An aspartate sits exposed on a helix of the target, a DUF3168 domain-containing protein from Micrococcales, and a loop of the starting nanobody curls around it. Every structure and outcome here comes from a structure prediction model, so real binding may differ.

The target sequence is: MVNIESLVISHLNTVFGAGFAFGDVPADRPTRFATVERTGGPYSEHRDLPLLVVQCWESTRHAASELALTVRDAVNGLSAHPNVGRVRVTALYNFPDGQSGHPRYQMTVEMVTKG

The starting nanobody is: QVQLVESGGGLVQAGDSLRLSCAASGRTFGLYAMGWFRQALGKEREFVAVIMPGGDTTYYTDSVKGRFTISRDNAKNTVYLQMNSLKPEDTAVYYCARIEGYKRPGVARPSDADYWGQGTQVTVSS

Here is the predicted structure of the unmutated complex.
Amino acid sequence: MVNIESLVISHLNTVFGAGFAFGDVPADRPTRFATVERTGGPYSEHRDLPLLVVQCWESTRHAASELALTVRDAVNGLSAHPNVGRVRVTALYNFPDGQSGHPRYQMTVEMVTKG
Amino acid sequence: QVQLVESGGGLVQAGDSLRLSCAASGRTFGLYAMGWFRQALGKEREFVAVIMPGGDTTYYTDSVKGRFTISRDNAKNTVYLQMNSLKPEDTAVYYCARIEGYKRPGVARPSDADYWGQGTQVTVSS
């Protein structure tokens, strides 16, 4: 059984460096970071079909949009991961943090995994 | 345990083109950003270009924008640098690198690389 949140977080930290991607918003927020959360997706006996949300936080709306494009590319690269069969980013949009107003872009990701 | 092997360097005249290739070993090539760096005699190794794992997002140092193109073929574990309109100041040893920790948007640093190739010499005569 693959923990898909951990797999994606580890991958993004490999691409963008340690301390970039998190499961929850960290208490000591970097200016530039990402969060990864599984929001659903069906599970079958041989496959897990997770639906994830990846949020890209930056200092400005423009910077967040640029980061999100780069993160989307890295997420697409997960198709090369041995535990990942397919990856598709199905949406990418501006989604600032409602509480703080912090600039943020969000993407939705559909994946096929094994085990 | 990753090996990177560059090829395609040589002696050319200003205005010519060259295509560098970097063959990578290992099954996880497609999970990493890959970069090209260069080192001219008496200078520090400097960033040239980087490509993200998915292959659609690239960044270049200003002096090569519009002339150089980085690309990758994840099925062949290979990254390329197409160098057009070469200038004498492009003369350097060119290094392929696997990037781990691409922290600054638009720029990769030598410290961001965890594996390097041996380099291939490019010499551009005036």

Residues are numbered sequentially along each chain, not by an antibody scheme. The aspartate is target D73, and it hydrogen-bonds with binder residues 54 to 57 in CDR2, the second of the nanobody's three binding loops. CDR1 lies against target H11, T14, L78, A80 and H81, while CDR3 runs past target T14, V15, F16 and R32. Every substitution is made in the binder, on the current lead, meaning the best design so far.

L31F puts an aromatic ring in place of a CDR1 leucine that rests against target H11, L78, A80 and H81. Is it true that this would impair predicted recognition of the target? True, recognition is expected to suffer. The model cannot place the variant with confidence, so its contacts are unknown. A rigid ring may fit this patch less well than leucine's smaller, branched tip.

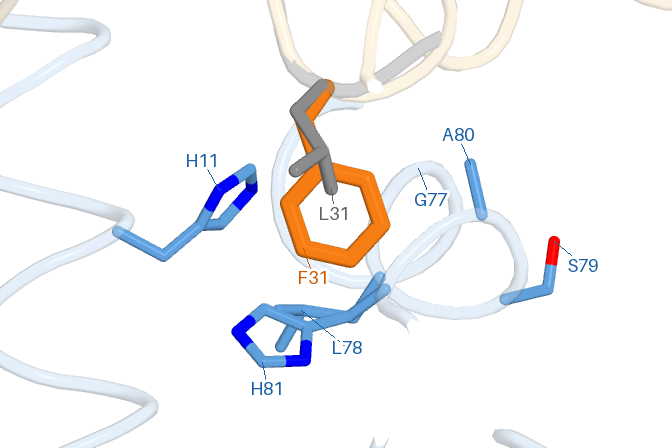
L31F is laid onto the earlier design's pose, with the old side chain gray, the new one orange, and target residues including H11, L78, A80 and H81 blue. These views use one predicted model apiece and draw its polar contacts as dashes; a bond that most other predictions lack is treated as absent in the text.

L31S gives the same position, facing the same target patch, a small polar side chain. How does this design stack up against the current lead on predicted binding? Far behind it. No reliable pose emerges. Serine probably lacks the reach and the nonpolar surface to cover target L78 and A80.

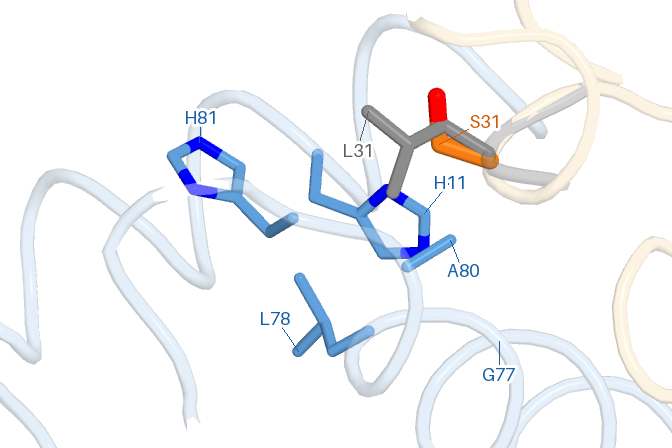
L31S is overlaid on the earlier pose beside target H11, L78, A80 and H81.

T57K replaces a CDR2 threonine that leans on target D73 and hydrogen-bonds to it through both backbone and side chain. Is the variant predicted to be a stronger binder than the current lead, or a weaker one? A much weaker one, and its placement is uncertain. Lysine offers the aspartate an opposite charge, but its long, flexible chain seems a poor substitute for a hydroxyl held close to the backbone.

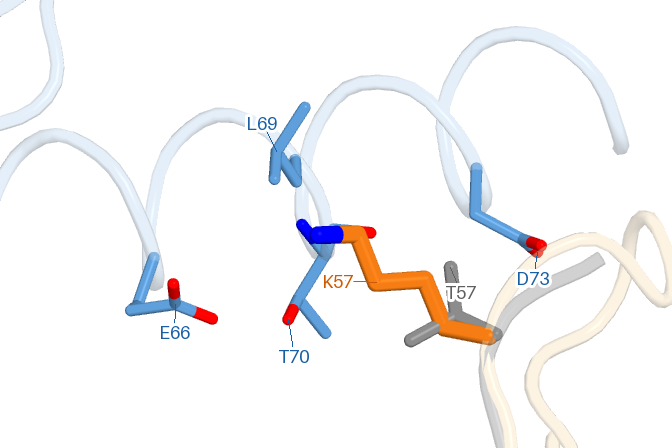
T57K is overlaid on the earlier pose near target E66, L69, T70 and D73.

R104Y exchanges a CDR3 arginine, which has no consistent contact with the target, for tyrosine. What does this do to predicted binding? It strengthens it, and R104Y is carried forward. The tyrosine settles against target R32. Aromatic rings pair well with arginine's flat, charged end, and removing a positive charge near that residue may also help.

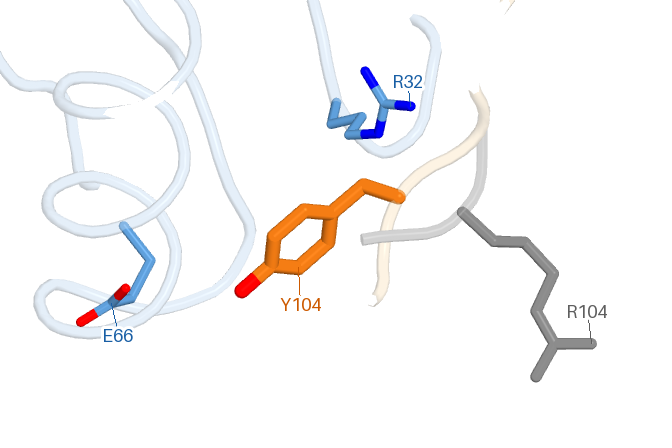
R104Y is shown with target R32 and E66.

G54E adds an acidic side chain to a CDR2 glycine whose backbone hydrogen-bonds with target D73, including to its main chain. Is it true that predicted recognition would be impaired? True, and severely. The model finds no dependable pose. Glutamate may be repelled by the aspartate, and any side chain could crowd such a close approach between backbones.

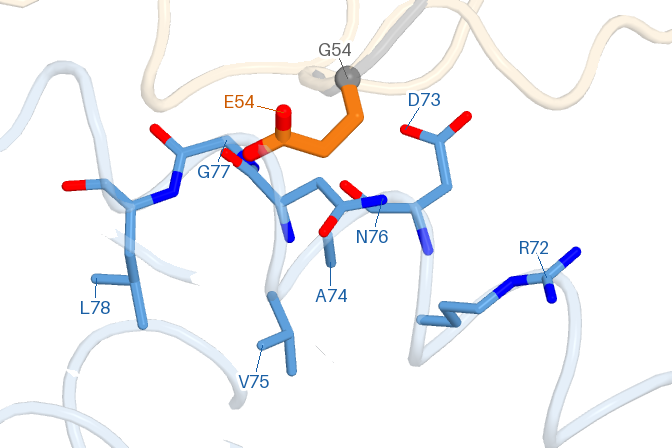
G54E is overlaid on the earlier pose along target residues R72 to L78.

Y32L, P53Q, G55K and G101W come together. In the current lead, binder Y32 touches target T14, binder P53 rests on target V15 and A74, and the backbones of binder G55 and G101 bond to target D73 and T14, respectively. Where does this design stand against the lead on modelled binding? Far behind, with no trustworthy placement. Replacing a proline and two glycines could reshape the loops, but no single substitution can be blamed.

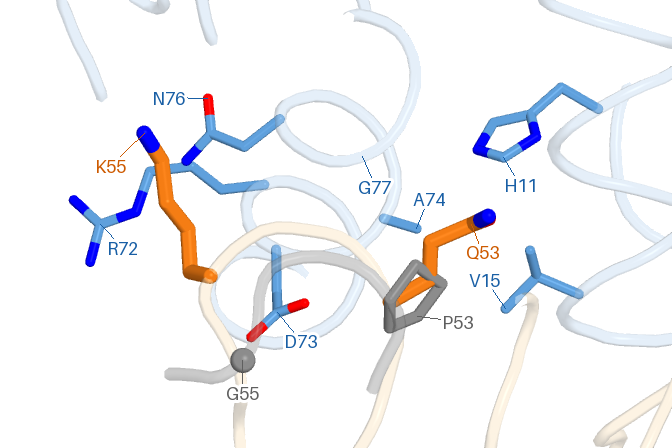
P53Q and G55K are overlaid on the earlier pose near target V15, D73 and A74.

M52I, D56S, P105L and V107S alter CDR2 and CDR3. Binder M52 lies against target T70 and D73, and binder D56 bonds to that aspartate through its backbone while holding a like charge nearby. Binder P105 and V107 make no lasting contact. Should we expect a stronger binder than the current lead, or a weaker one? The prediction is a far weaker one, without a clear pose. Isoleucine's branching near the backbone or the loss of the proline might distort a loop, though these effects cannot be separated.

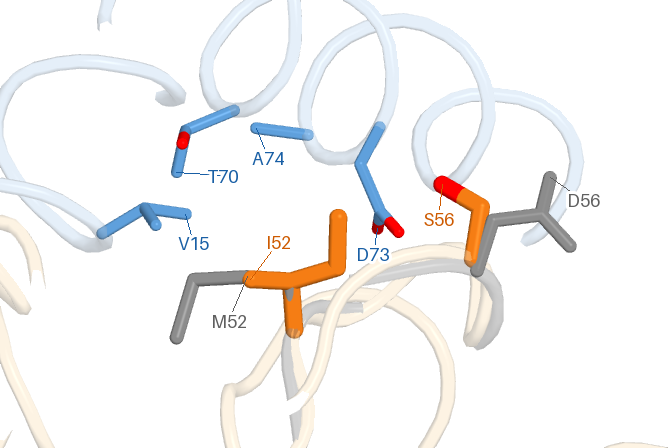
M52I and D56S are overlaid on the earlier pose with target V15, T70, D73 and A74.

Y102F removes the hydroxyl from a CDR3 tyrosine that bonds backbone to backbone with target V15. What happens to predicted binding? It weakens sharply, and the model no longer settles on a pose. The contacts do not explain this, since phenylalanine can make the same backbone bond.

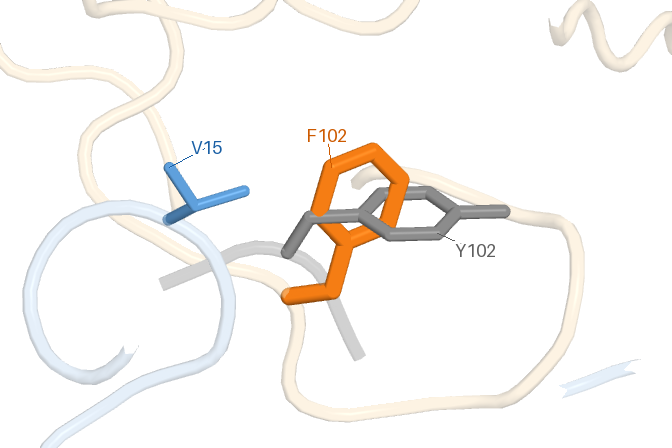
Y102F is overlaid on the earlier pose next to target V15.

R27L, G101F, Y102I and Y104W bring hydrophobic side chains into CDR1 and CDR3. Binder R27 grazes target A80 and P82, binder G101 and Y102 bond to the backbone of target T14 and V15, and binder Y104 rests on target R32. Is it true that this set would impair modelled recognition? True, by a wide margin. The complex is too uncertain to read. A bulky ring replacing the glycine could disrupt the backbone pairing, but any of the substitutions may contribute.

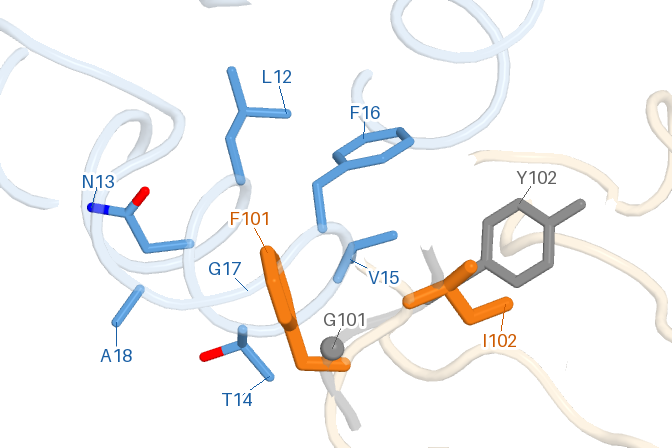
G101F and Y102I are overlaid on the earlier pose around target T14, V15 and F16.

L31I, G54Y, G55K and E100S span all three loops. Binder L31 now contacts target H11, A80 and H81, both glycines bond to target D73, and binder E100 lies against target T14. How does this design compare with the current lead on predicted binding? It trails far behind, with no reliable docking. Large side chains on both glycines plausibly disturb the turn around the aspartate, although that cause is not isolated.

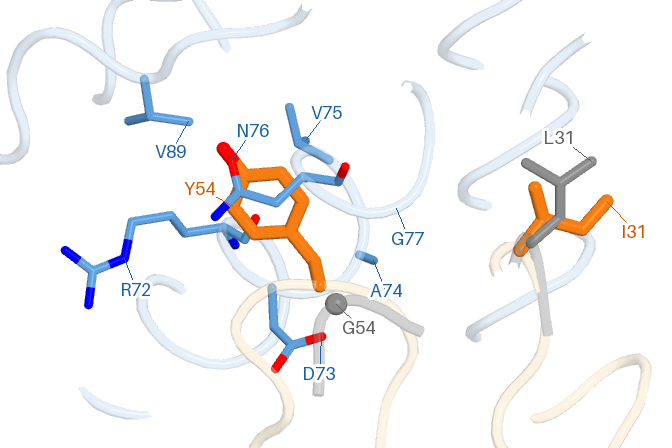
L31I and G54Y are overlaid on the earlier pose near target R72, D73, N76 and G77.

G54N places a neutral amide on the glycine whose backbone meets target D73. Which better describes the modelled variant, a stronger binder than the current lead or a weaker one? A much weaker one, which the model cannot position securely. Since asparagine and glutamate both fare badly, charge alone is an unlikely explanation. The position probably needs glycine's small size or its freedom to adopt unusual backbone angles.

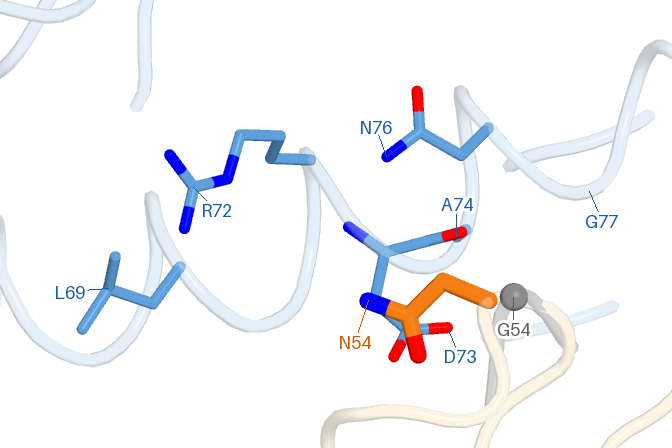
G54N is overlaid on the earlier pose beside target R72, D73, A74 and N76.

Y102N trades the ring of the tyrosine bonded to target V15 for a short polar group. What does that do to computed binding? It weakens it greatly, leaving the pose unresolved. Together with Y102F, this suggests that the whole tyrosine matters, perhaps for supporting the shape of CDR3, though its backbone contact gives no direct reason.

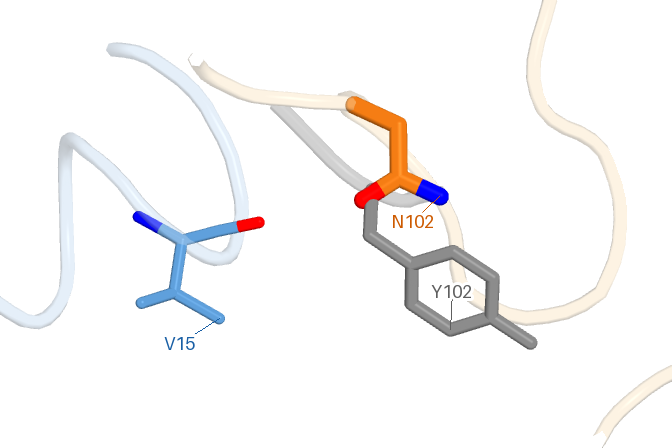
Y102N is shown with target V15.

L31F is now made in the lead carrying R104Y, where the leucine touches target H11, A80 and H81. Is it true that predicted recognition would suffer in this setting? True, and heavily. Again there is no dependable pose. The gain in CDR3 apparently does not make up for a poorly fitting ring in CDR1.

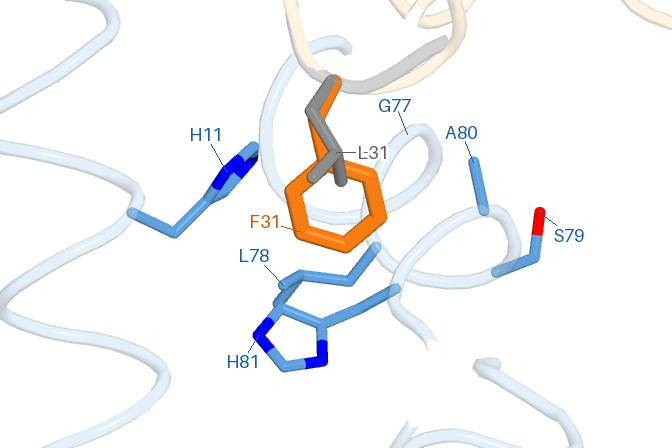
L31F is overlaid on the earlier pose among target H11, L78, A80 and H81.

E100A trims the CDR3 glutamate that lies against target T14 to a methyl group. How does the variant stack up against the current lead on predicted binding? Ahead of it, so E100A joins R104Y in the lead. The alanine only brushes target T14, so added contact does not explain the gain. Removing a charge from the interface might lower the cost of shedding water in this design.

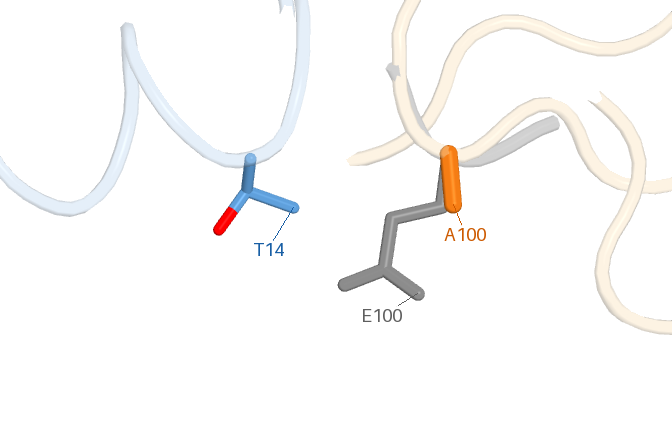
E100A is shown with target T14.

L31Y sets a ring with a hydroxyl where leucine meets target H11, A80 and H81. Does the model expect a stronger binder than the current lead, or a weaker one? A far weaker one, with no convincing placement. As with phenylalanine, the ring is probably too large or too flat for this patch.

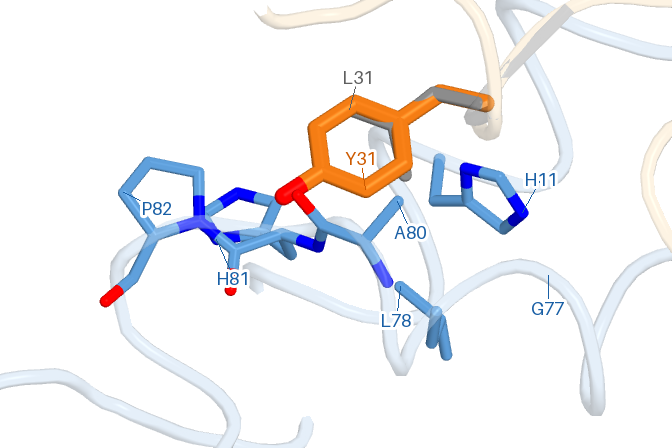
L31Y is overlaid on the earlier pose near target H11, A80, H81 and P82.

R27K, M52L, D56S and A100E are made together. Binder R27 skims target P82, binder M52 rests on target T70 and D73, binder D56 keeps its backbone bond and like charge beside target D73, and binder A100 lightly touches target T14. What does this combination do to predicted binding? It strengthens it, and all four substitutions are carried forward, undoing E100A.

Binder S56 keeps the backbone bond and adds a side-chain hydrogen bond to target D73. Binder L52 nestles against target F16 and T70, binder K27 grazes target A80, and binder E100 again lies against target T14. The hydrogen bond from binder Y59 to target T70 is lost. Swapping a repelling charge for a hydroxyl is an appealing explanation, but D56S is never tested alone and also appears in the much poorer design containing M52I, so the credit belongs to the set.

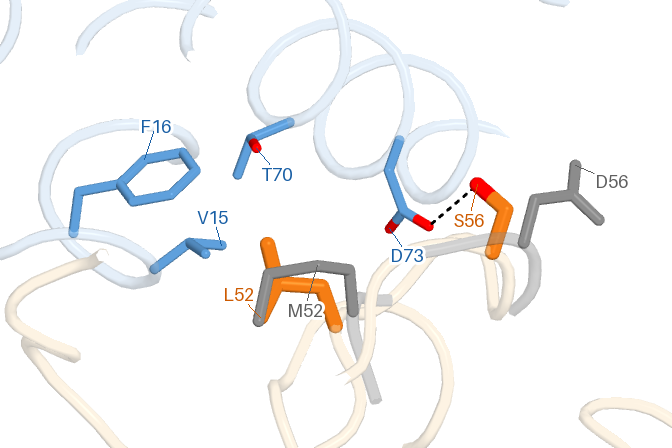
M52L and D56S are shown with target V15, F16, T70 and D73.

T57I keeps the branched shape of the threonine that presses on target D73 but removes the hydroxyl that bonds to it. Is it true that this would impair computed recognition? True, and greatly. The model cannot confidently seat the binder. Isoleucine and lysine both lack the hydroxyl, which points to that hydrogen bond as the likely requirement.

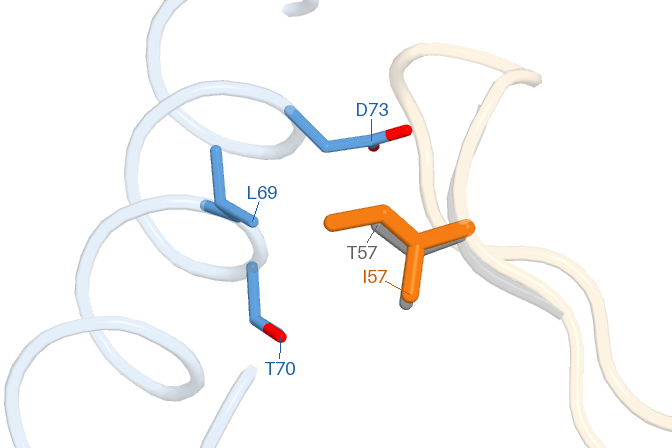
T57I is overlaid on the earlier pose beside target L69, T70 and D73.

L31G, S56N, Y102L and Y104W change contacts across the site. Binder L31 covers target H11, L78, A80 and H81, binder S56 bonds to target D73, and binder Y102 bonds to target V15. Binder Y104 now leans on target T70 while its backbone bonds to target R32. How does this design measure up to the current lead on predicted binding? It falls far behind, with no reliable pose. Other substitutions at binder positions 31 and 102 are harmful alone, making those likely contributors, but the effects are not separated here.

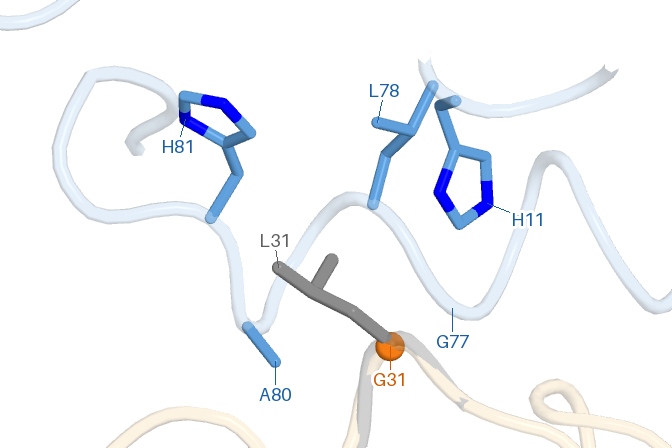
L31G is overlaid on the earlier pose with target H11, L78, A80 and H81.

The best design overall carries R27K, M52L, D56S and R104Y. It is predicted to bind far better than the starting nanobody, and its interface is modelled with confidence.

Its sequence is: QVQLVESGGGLVQAGDSLRLSCAASGKTFGLYAMGWFRQALGKEREFVAVILPGGSTTYYTDSVKGRFTISRDNAKNTVYLQMNSLKPEDTAVYYCARIEGYKYPGVARPSDADYWGQGTQVTVSS

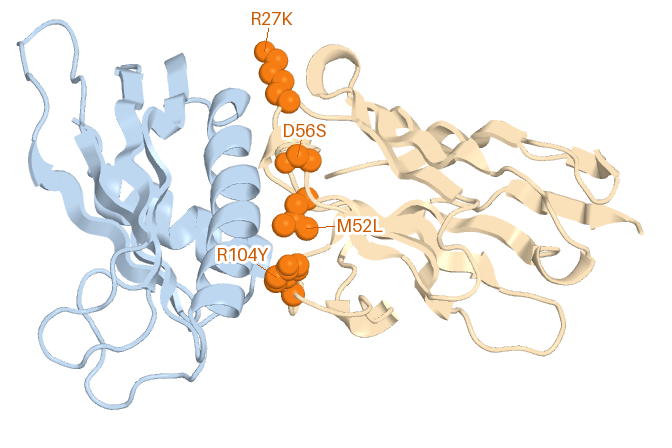
The whole final complex is shown with the target pale blue, the binder pale orange, and the side chains that differ from the start as orange spheres.

Against this target, the predictions favor a compact CDR2 that surrounds target D73 with hydrogen bonds. That means glycine at binder position 54 and threonine at 57, accompanied in the best design by L52, P53, G55 and S56, whose individual contributions are untested. At binder position 31 they favor leucine, a medium-sized aliphatic side chain, against target H11, L78, A80 and H81. In CDR3 they favor backbone pairing of binder G101 and Y102 with target T14 and V15, with that tyrosine kept intact, and tyrosine over arginine at binder position 104, near target R32 and T70. Binder position 100 is more forgiving, as both alanine and glutamate appear in improved designs.

The predictions argue against aromatic rings or serine at binder position 31, adding a side chain at 54, and giving up the hydroxyl at 57 or 102. Even where a binder residue meets the target only through its backbone, its side chain may not be free to change.